Mutating a nanobody against a Legionella anti-sigma-B factor antagonist

The target is a putative anti-sigma-B factor antagonist from Legionella.

Target sequence: MTDFVFEPAERMTFATVDADRKRLSSFYRSAAQQGSITINLEKVQHCDSAGLALLIEAKRLARQFNRTCKITGMSRQLAALAEFCRVSNLLAND

Starting nanobody, numbered sequentially along the chain: EVQLVESGGGLVQAGGSLRLSCAASGSTFSVLESRWYRQAPGKQRELVASIASFGSTAYVDSVKGRFTISRDNAENTLYLQMNSLKPEDTAVYYCWDLRKGRPPKSYWGQGTQVTVSS

This is the structural model for those sequences.
């Protein structure tokens, strides 16, 4: 079992997240890569609702494939956005 | 046709460092994603690190904090900085590119040997 650390770039926005969504989806669907992912947000400076959707999708895919997705390095601003959008429970670590 | 050529491998003592390079030639299409893989004797090739066009990265947990993937788009070159090397990092390292196209195409390098002695 091989685990990975995923680090988004400074912007997690509508313009930037599509490639990362495809990479995360491909990772979880691959039989050859059975590890869990940690998403480290320490470099993220800008996040919009598309960025939150990426994180929610990562959590959903992990549950679908009986794997773990941990989110670390969440800024106060991003946590506040998640609360405003009422999705903090979906992003919580187990 | 895109050709990828790795360099920078070699023999190094545990705790040492190496920088791998992967120079690309023959393509005008932009890179969508680049990766380093490695294959140890008797093992399957495994993903080590990846970098996407907007700069997000992923690393296998065993190398996080020790290895850094980066890309110089102007020089069409992919790098892997490997610090604090351990004997278990011994493998042939391969670069891999996914390039924009219709459809997108992937390319492999020939591999470079990294040997870490104890």
């Amino acid at each position: 079992m091989t685990d990975f650390v995923f680090e988004p770039a400074e912007r997690m926005t509508f313009a930037t997240v599509d490639a990362d969504r495809k990479r995360l989806s491909s990772f979880y669907r691959s039989a050859a890569q059975q590890g869990s992912i940690t998403i480290n947000l320490e470099k993220v400076q800008h996040c919009d609702s598309a960025g939150l959707a990426l994180l929610i999708e990562a959590k959903r895919l992990a549950r679908q494939f009986n794997r773990t997705c941990k989110i670390t390095g969440m800024s106060r601003q991003l946590a506040a956005l998640a609360e405003f959008c009422r999705v903090s429970n979906l992003l919580a670590n187990d | 046709e895109v050709q990828l050529v790795e360099s920078g491998g070699g023999l190094v003592q545990a705790g040492g460092s190496l920088r791998l390079s992967c120079a690309a030639s023959g393509s005008t299409f932009s890179v969508l994603e680049s990766r380093w893989y490695r294959q140890a004797p008797g093992k399957q090739r495994e993903l080590v690190a990846s970098i996407a066009s907007f700069g997000s990265t992923a690393y296998v947990d065993s190398v996080k904090g020790r290895f850094t993937i980066s890309r110089d788009n102007a020089e069409n070159t992919l790098y892997l900085q490997m610090n604090s090397l351990k004997p278990e990092d011994t493998a042939v390292y391969y670069c891999w590119d996914l390039r924009k196209g219709r459809p997108p195409k992937s390319y492999w390098g020939q591999g470079t040997q990294v040997t870490v002695s104890s």

All structures and binding outcomes here are computed predictions, and none comes from an assay.

The first variant carries I51A in CDR2, where the parent's Ile51 only grazes the target's Arg23. Predicted affinity is much lower, and the model finds no reliable pose. So faint a contact cannot explain the loss, and isoleucine may instead support the loop from within.

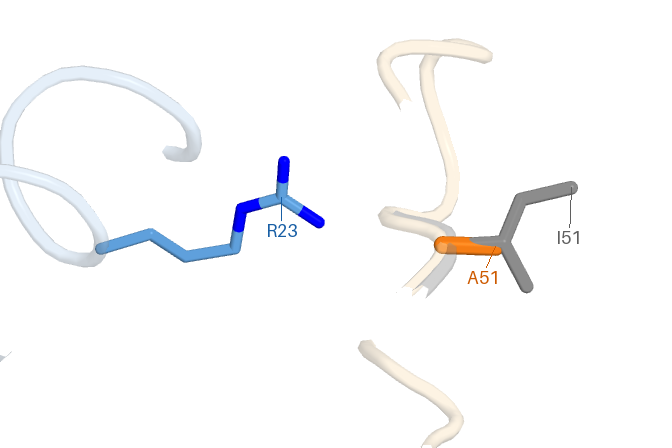
I51A overlaid on the parent's pose near the target's Arg23, with the old side chain gray, the new one orange and target residues blue. Each close-up shows one of several predicted models, with close polar atoms joined by dashes; the description keeps to bonds found in a majority of the models.

A52Y replaces a CDR2 alanine that rests against the target's Arg23. It is predicted to weaken binding greatly. With no dependable pose to inspect, it is unclear why tyrosine fits poorly.

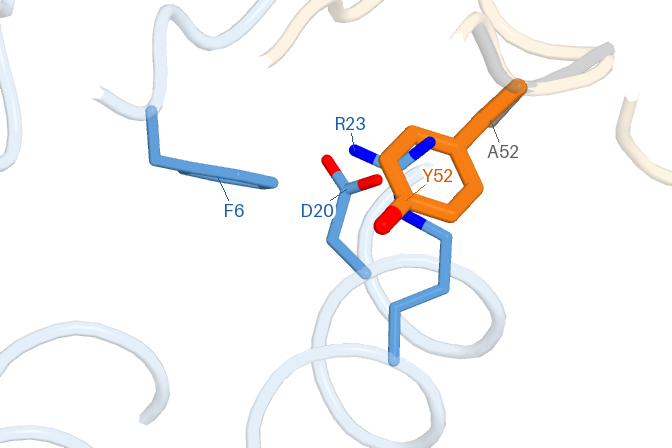
A52Y overlaid on the parent's pose, with the target's Phe6, Asp20 and Arg23.

E33S and S56D come together. Glu33 in CDR1 lies against the target's Arg23, while Ser56 in CDR2 touches the target's Pro8 and hydrogen-bonds to its Asp20 and Arg23. The variant is far less likely to bind, by the model, and has no settled pose. Losing an acid beside Arg23 and adding one beside Asp20 could each be costly.

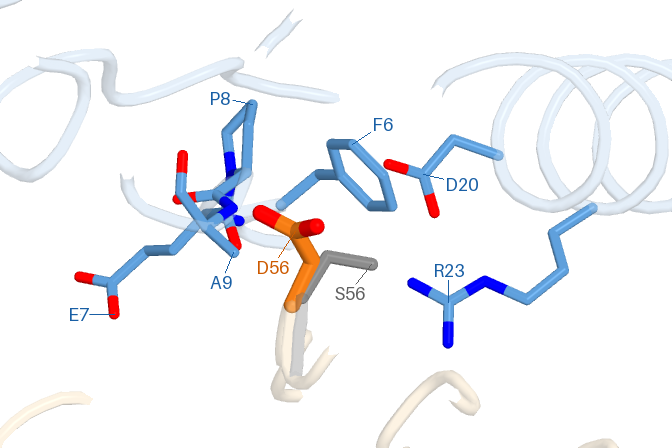
S56D overlaid on the parent's pose, with the target's Pro8, Asp20 and Arg23.

L32D changes a CDR1 leucine with no lasting target contact, and its partner A58M changes a CDR2 alanine touching the target's Phe6. The modelled interaction gets much stronger, and this variant becomes the parent. Met58 reaches both Phe4 and Phe6 of the target, while Asp32 makes no stable contact. The nanobody's Ser56 also meets Phe6, and its Thr57 gains a hydrogen bond to the target's Glu7. Flexible, nonpolar methionine plausibly suits this aromatic patch, though neither mutation is tested alone.

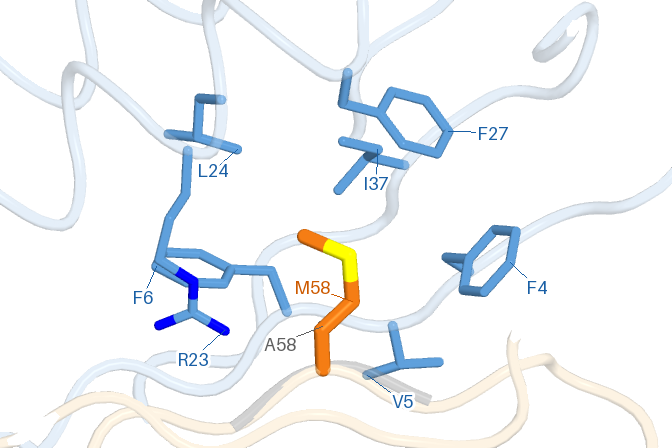
A58M with the target's Phe4, Phe6, Phe27 and Ile37.

S50D, S56D and T57D put acids into CDR2. Ser50 hydrogen-bonds to the target's Arg23, Ser56 to its Asp20 and Arg23, and Thr57 to its Glu7, including a bond between backbones. This variant is predicted to bind far more weakly. No credible pose emerges, perhaps because the target's Glu7 and Asp20 repel the added charge.

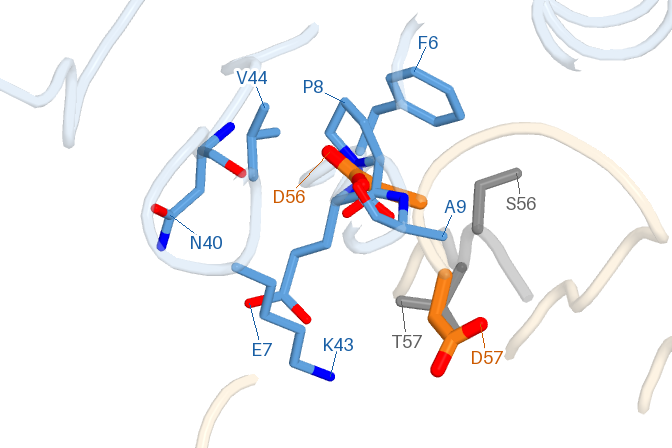
S56D and T57D overlaid on the parent's pose, with the target's Phe6, Glu7 and Pro8.

Y59K alters a CDR2 residue whose backbone hydrogen-bonds to that of the target's Val5. Predicted affinity is higher, and the mutation is carried forward. Lys59 keeps the backbone bond. The nanobody's Thr57 loses its extra hydrogen bond to the target's Glu7, but its Asp61 no longer sits in a like-charge pairing with the target's Asp3. Positive charge probably suits this acidic strand.

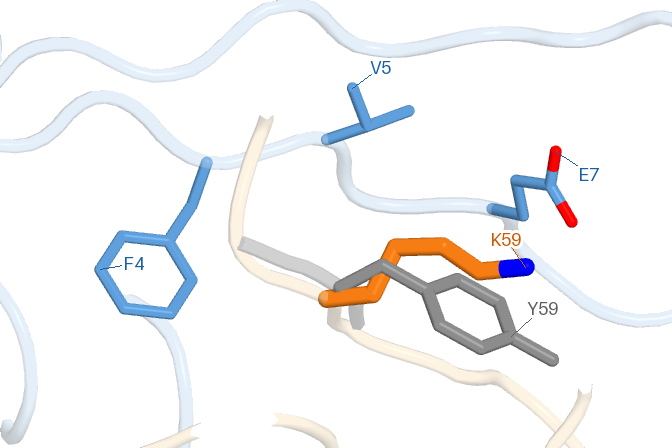
Y59K with the target's Phe4, Val5 and Glu7.

F54G removes a CDR2 ring that leans on the target's Thr16. Predicted affinity is about the same, so the parent stays. Gly54 merely brushes the target's Ala9, suggesting that the ring contributes little.

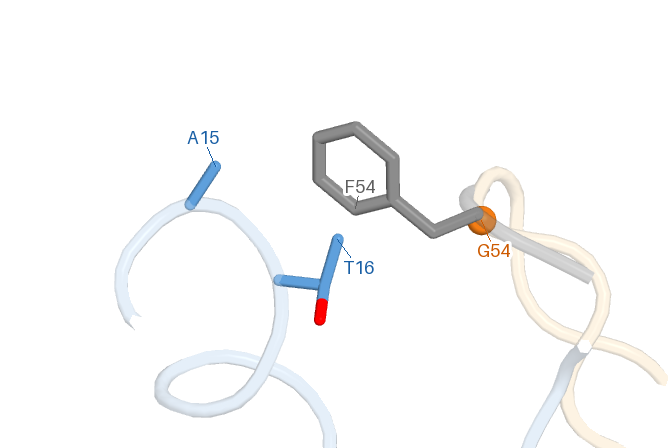
F54G with the target's Ala15 and Thr16.

F29S replaces a CDR1 phenylalanine that has no persistent contact with the target. The modelled interaction is essentially unchanged, and the mutation is set aside. Serine makes no lasting contact either, which likely explains the tolerance.

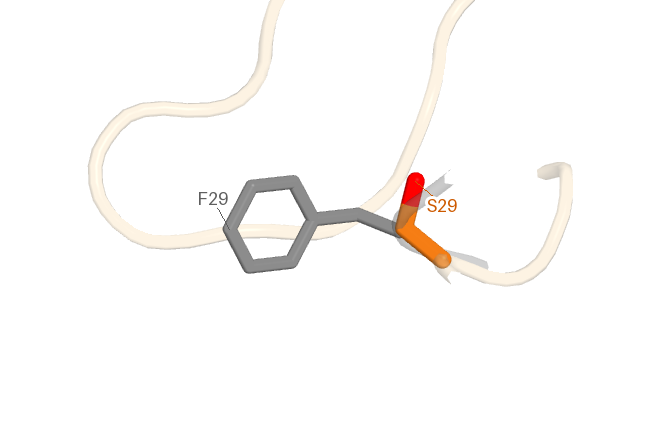
F29S, with no target residue near enough to draw.

L98E introduces an acid in CDR3, where Leu98 does not consistently touch the target. The variant is predicted to bind about as well as the parent, which is retained. Glu98 also finds no steady partner, so its charge appears to matter little.

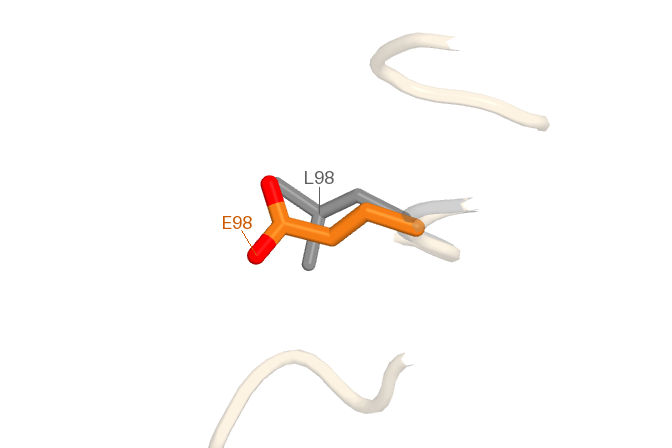
L98E, with no target residue within drawing range.

The next variant combines S50K, I51K and S56G. Ser50 hydrogen-bonds to the target's Arg23 and Ile51 skims it, while Ser56 touches the target's Phe6 and Pro8 and bonds to its Asp20 and Arg23. Predicted affinity falls sharply, and the pose is uncertain. The lysines may repel Arg23, and glycine gives up a hydroxyl, but these effects cannot be separated.

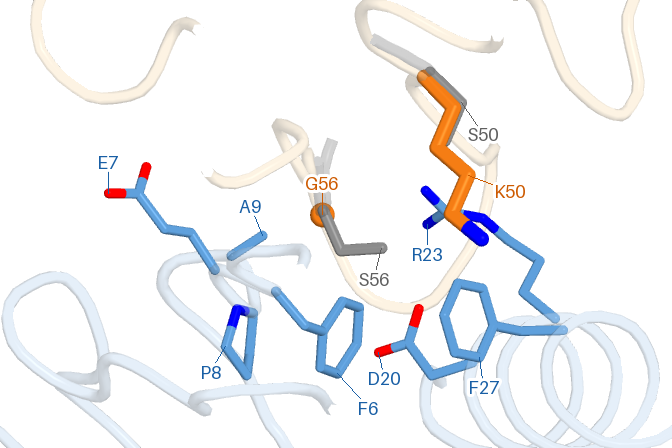
S56G and S50K overlaid on the parent's pose, with the target's Phe6, Asp20 and Arg23.

F54S is paired with S56G, changing the ring on the target's Thr16 and the serine bonded to its Asp20 and Arg23. The pair is predicted to weaken binding. Ser54 picks up a hydrogen bond to Asp20, but Gly56 only grazes the target's Glu7, Pro8, Ala9 and Asp20. Since the ring proved dispensable in F54G, losing Ser56 is the likelier cause.

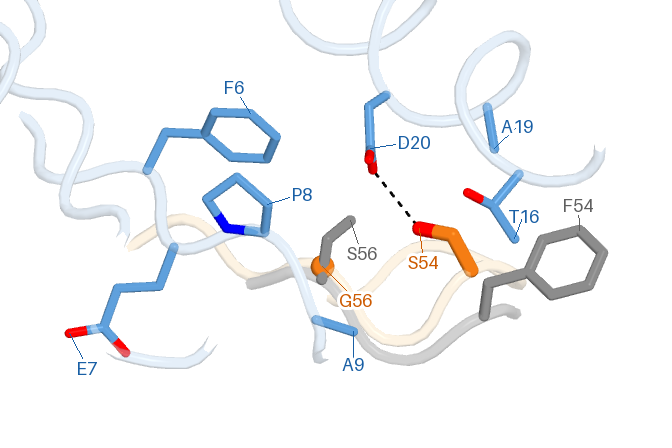
S56G and F54S with the target's Pro8, Thr16 and Asp20.

E33R, S50N and T57S are made at once. In the parent, Glu33 forms a salt bridge with the target's Arg23, Ser50 hydrogen-bonds to the same arginine, and Thr57 pairs backbones with the target's Glu7. By the model, the variant is much less likely to bind, and it cannot be placed reliably. Charge reversal beside Arg23 is a natural suspect, though the other mutations may contribute.

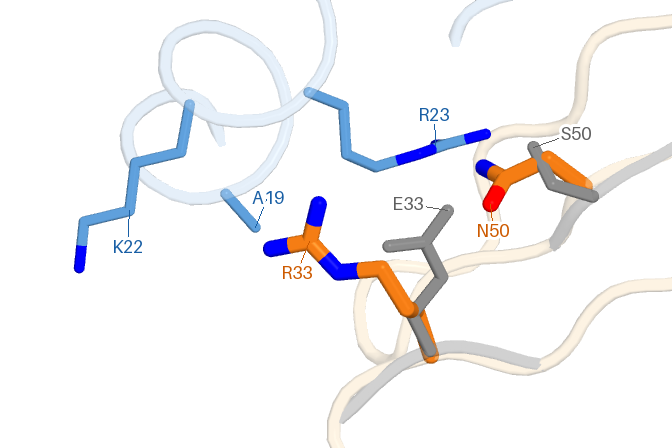
E33R and S50N overlaid on the parent's pose, with the target's Ala19, Lys22 and Arg23.

I51V shortens the isoleucine that lightly touches the target's Arg23. Predicted affinity holds about level, and the parent is kept. Val51 makes the same faint contact. Unlike alanine, valine retains a branched nonpolar side chain, which may be enough to support CDR2.

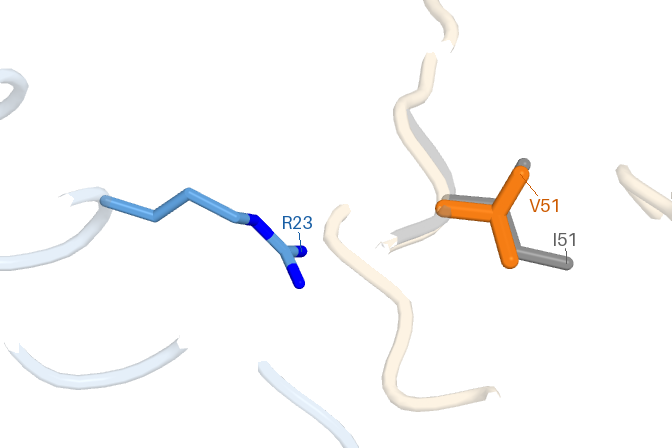
I51V with the target's Arg23.

E33P replaces the glutamate that forms a salt bridge with the target's Arg23. The modelled interaction gets much weaker. Pro33 has no stable target contact, and the nanobody's Ala52 also loses its packing against Arg23. The missing charge pair probably matters, although proline may distort the backbone as well.

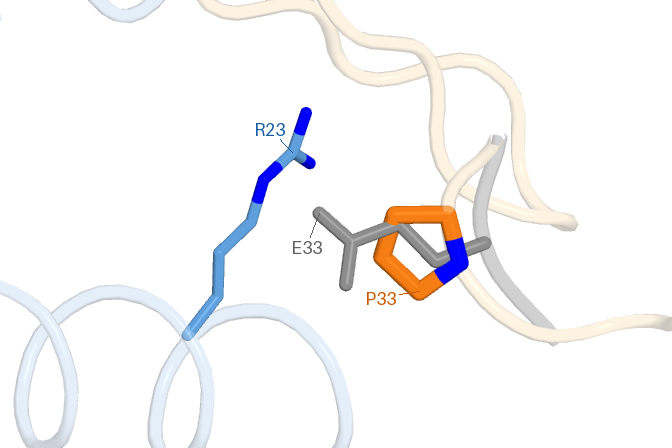
E33P with the target's Arg23.

S50R, F54Y and M58G change the serine bonded to the target's Arg23, the ring on its Thr16, and the methionine now lying against its Phe4, Phe6 and Phe27. Together they are predicted to weaken binding severely, leaving no trustworthy pose. Placing arginine near arginine and uncovering the aromatic patch are both plausible causes.

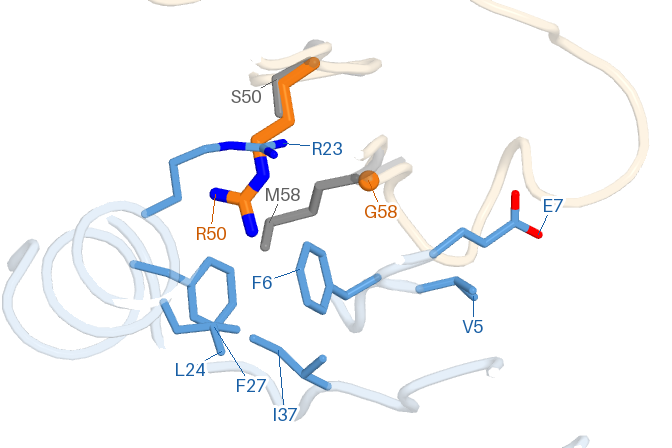
M58G and S50R overlaid on the parent's pose, with the target's Phe6, Arg23 and Phe27.

S50F and G55K replace the serine bonded to the target's Arg23 and a CDR2 glycine just touching its Ala9. Predicted affinity is far lower, and the model offers no convincing pose. Phenylalanine may crowd the interface, or the loop may need glycine's flexibility.

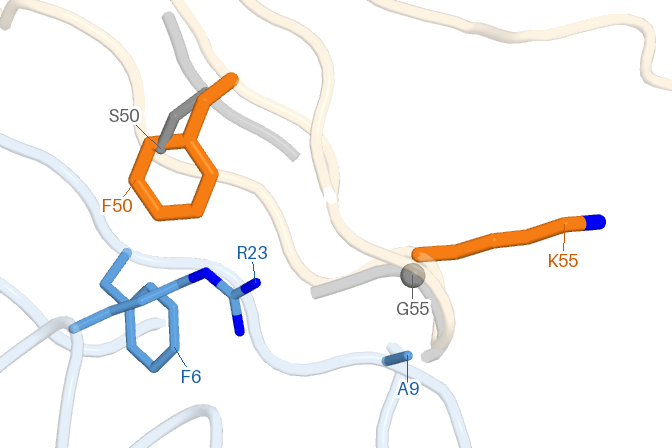
S50F and G55K overlaid on the parent's pose, with the target's Phe6, Ala9 and Arg23.

F29S and L98E return alongside A52W. Phe29 and Leu98 lack steady target contacts, and Ala52 rests on the target's Arg23. This variant is predicted to bind more tightly, and all three mutations are kept. Trp52 lies against the target's Phe6, Ala19 and Arg23 and hydrogen-bonds to its Asp20, while Ser29 and Glu98 remain unengaged. The nanobody's Ser56 gains a hydrogen bond to the backbone of the target's Ala9, Thr57 regains its bond to Glu7, and Met58 reaches the target's Ile37. In exchange, Ser50 loses its bond to Arg23, and Ser56 loses its Phe6 contact and a backbone bond with Arg23. Since F29S and L98E each changed little alone, tryptophan is the probable source of the gain. Its ring offers both broad packing and a hydrogen-bond donor, and the contrast with A52Y suggests that bulk alone is insufficient.

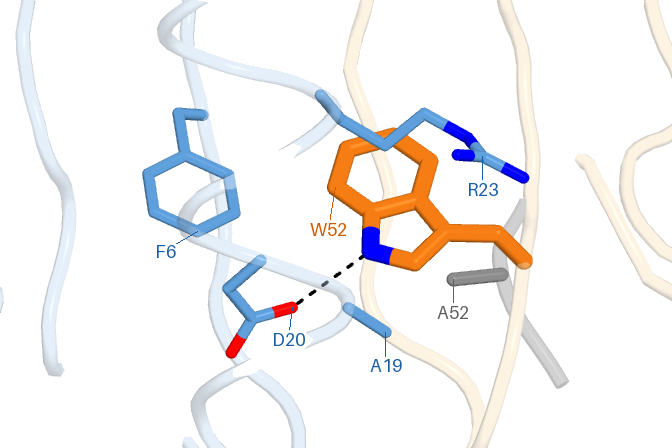
A52W with the target's Phe6, Ala19, Asp20 and Arg23.

The best design overall carries F29S, L32D, A52W, A58M, Y59K and L98E. It is predicted to bind much more tightly than the starting nanobody, with a confidently modelled interface.

Final nanobody: EVQLVESGGGLVQAGGSLRLSCAASGSTSSVDESRWYRQAPGKQRELVASIWSFGSTMKVDSVKGRFTISRDNAENTLYLQMNSLKPEDTAVYYCWDERKGRPPKSYWGQGTQVTVSS

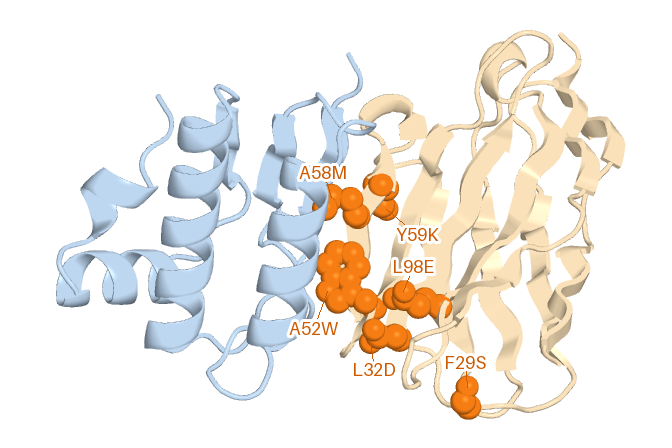
The final complex, with the target pale blue, the nanobody pale orange and side chains that differ from the start as orange spheres.

Against this target, the predictions favor a binder that runs along the exposed strand, with binder positions 57, 59 and 61 pairing backbones with the target's Glu7, Val5 and Asp3. Lysine suits position 59, forming a salt bridge with Glu7 in the final model. The target's Phe4 and Phe6 call for nonpolar cover, supplied by the binder's Met58 with help from Leu47, Val60 and Trp52.

On the helix, the target's Arg23 favors acidic partners, namely the binder's Glu33 and, in the final model, Asp32. The target's Asp20 favors hydrogen-bond donors such as the binder's Trp52 and Ser56. Binder position 51 appears to need a branched nonpolar residue, while 29, 54 and 98 tolerate the single mutations tried.

The predictions argue against alanine at binder position 51, tyrosine at 52 and proline at 33. They also discourage replacing Ser50 or Ser56, adding acids near the target's Glu7 and Asp20, and adding bases near its Arg23, although those warnings rest on combined mutations.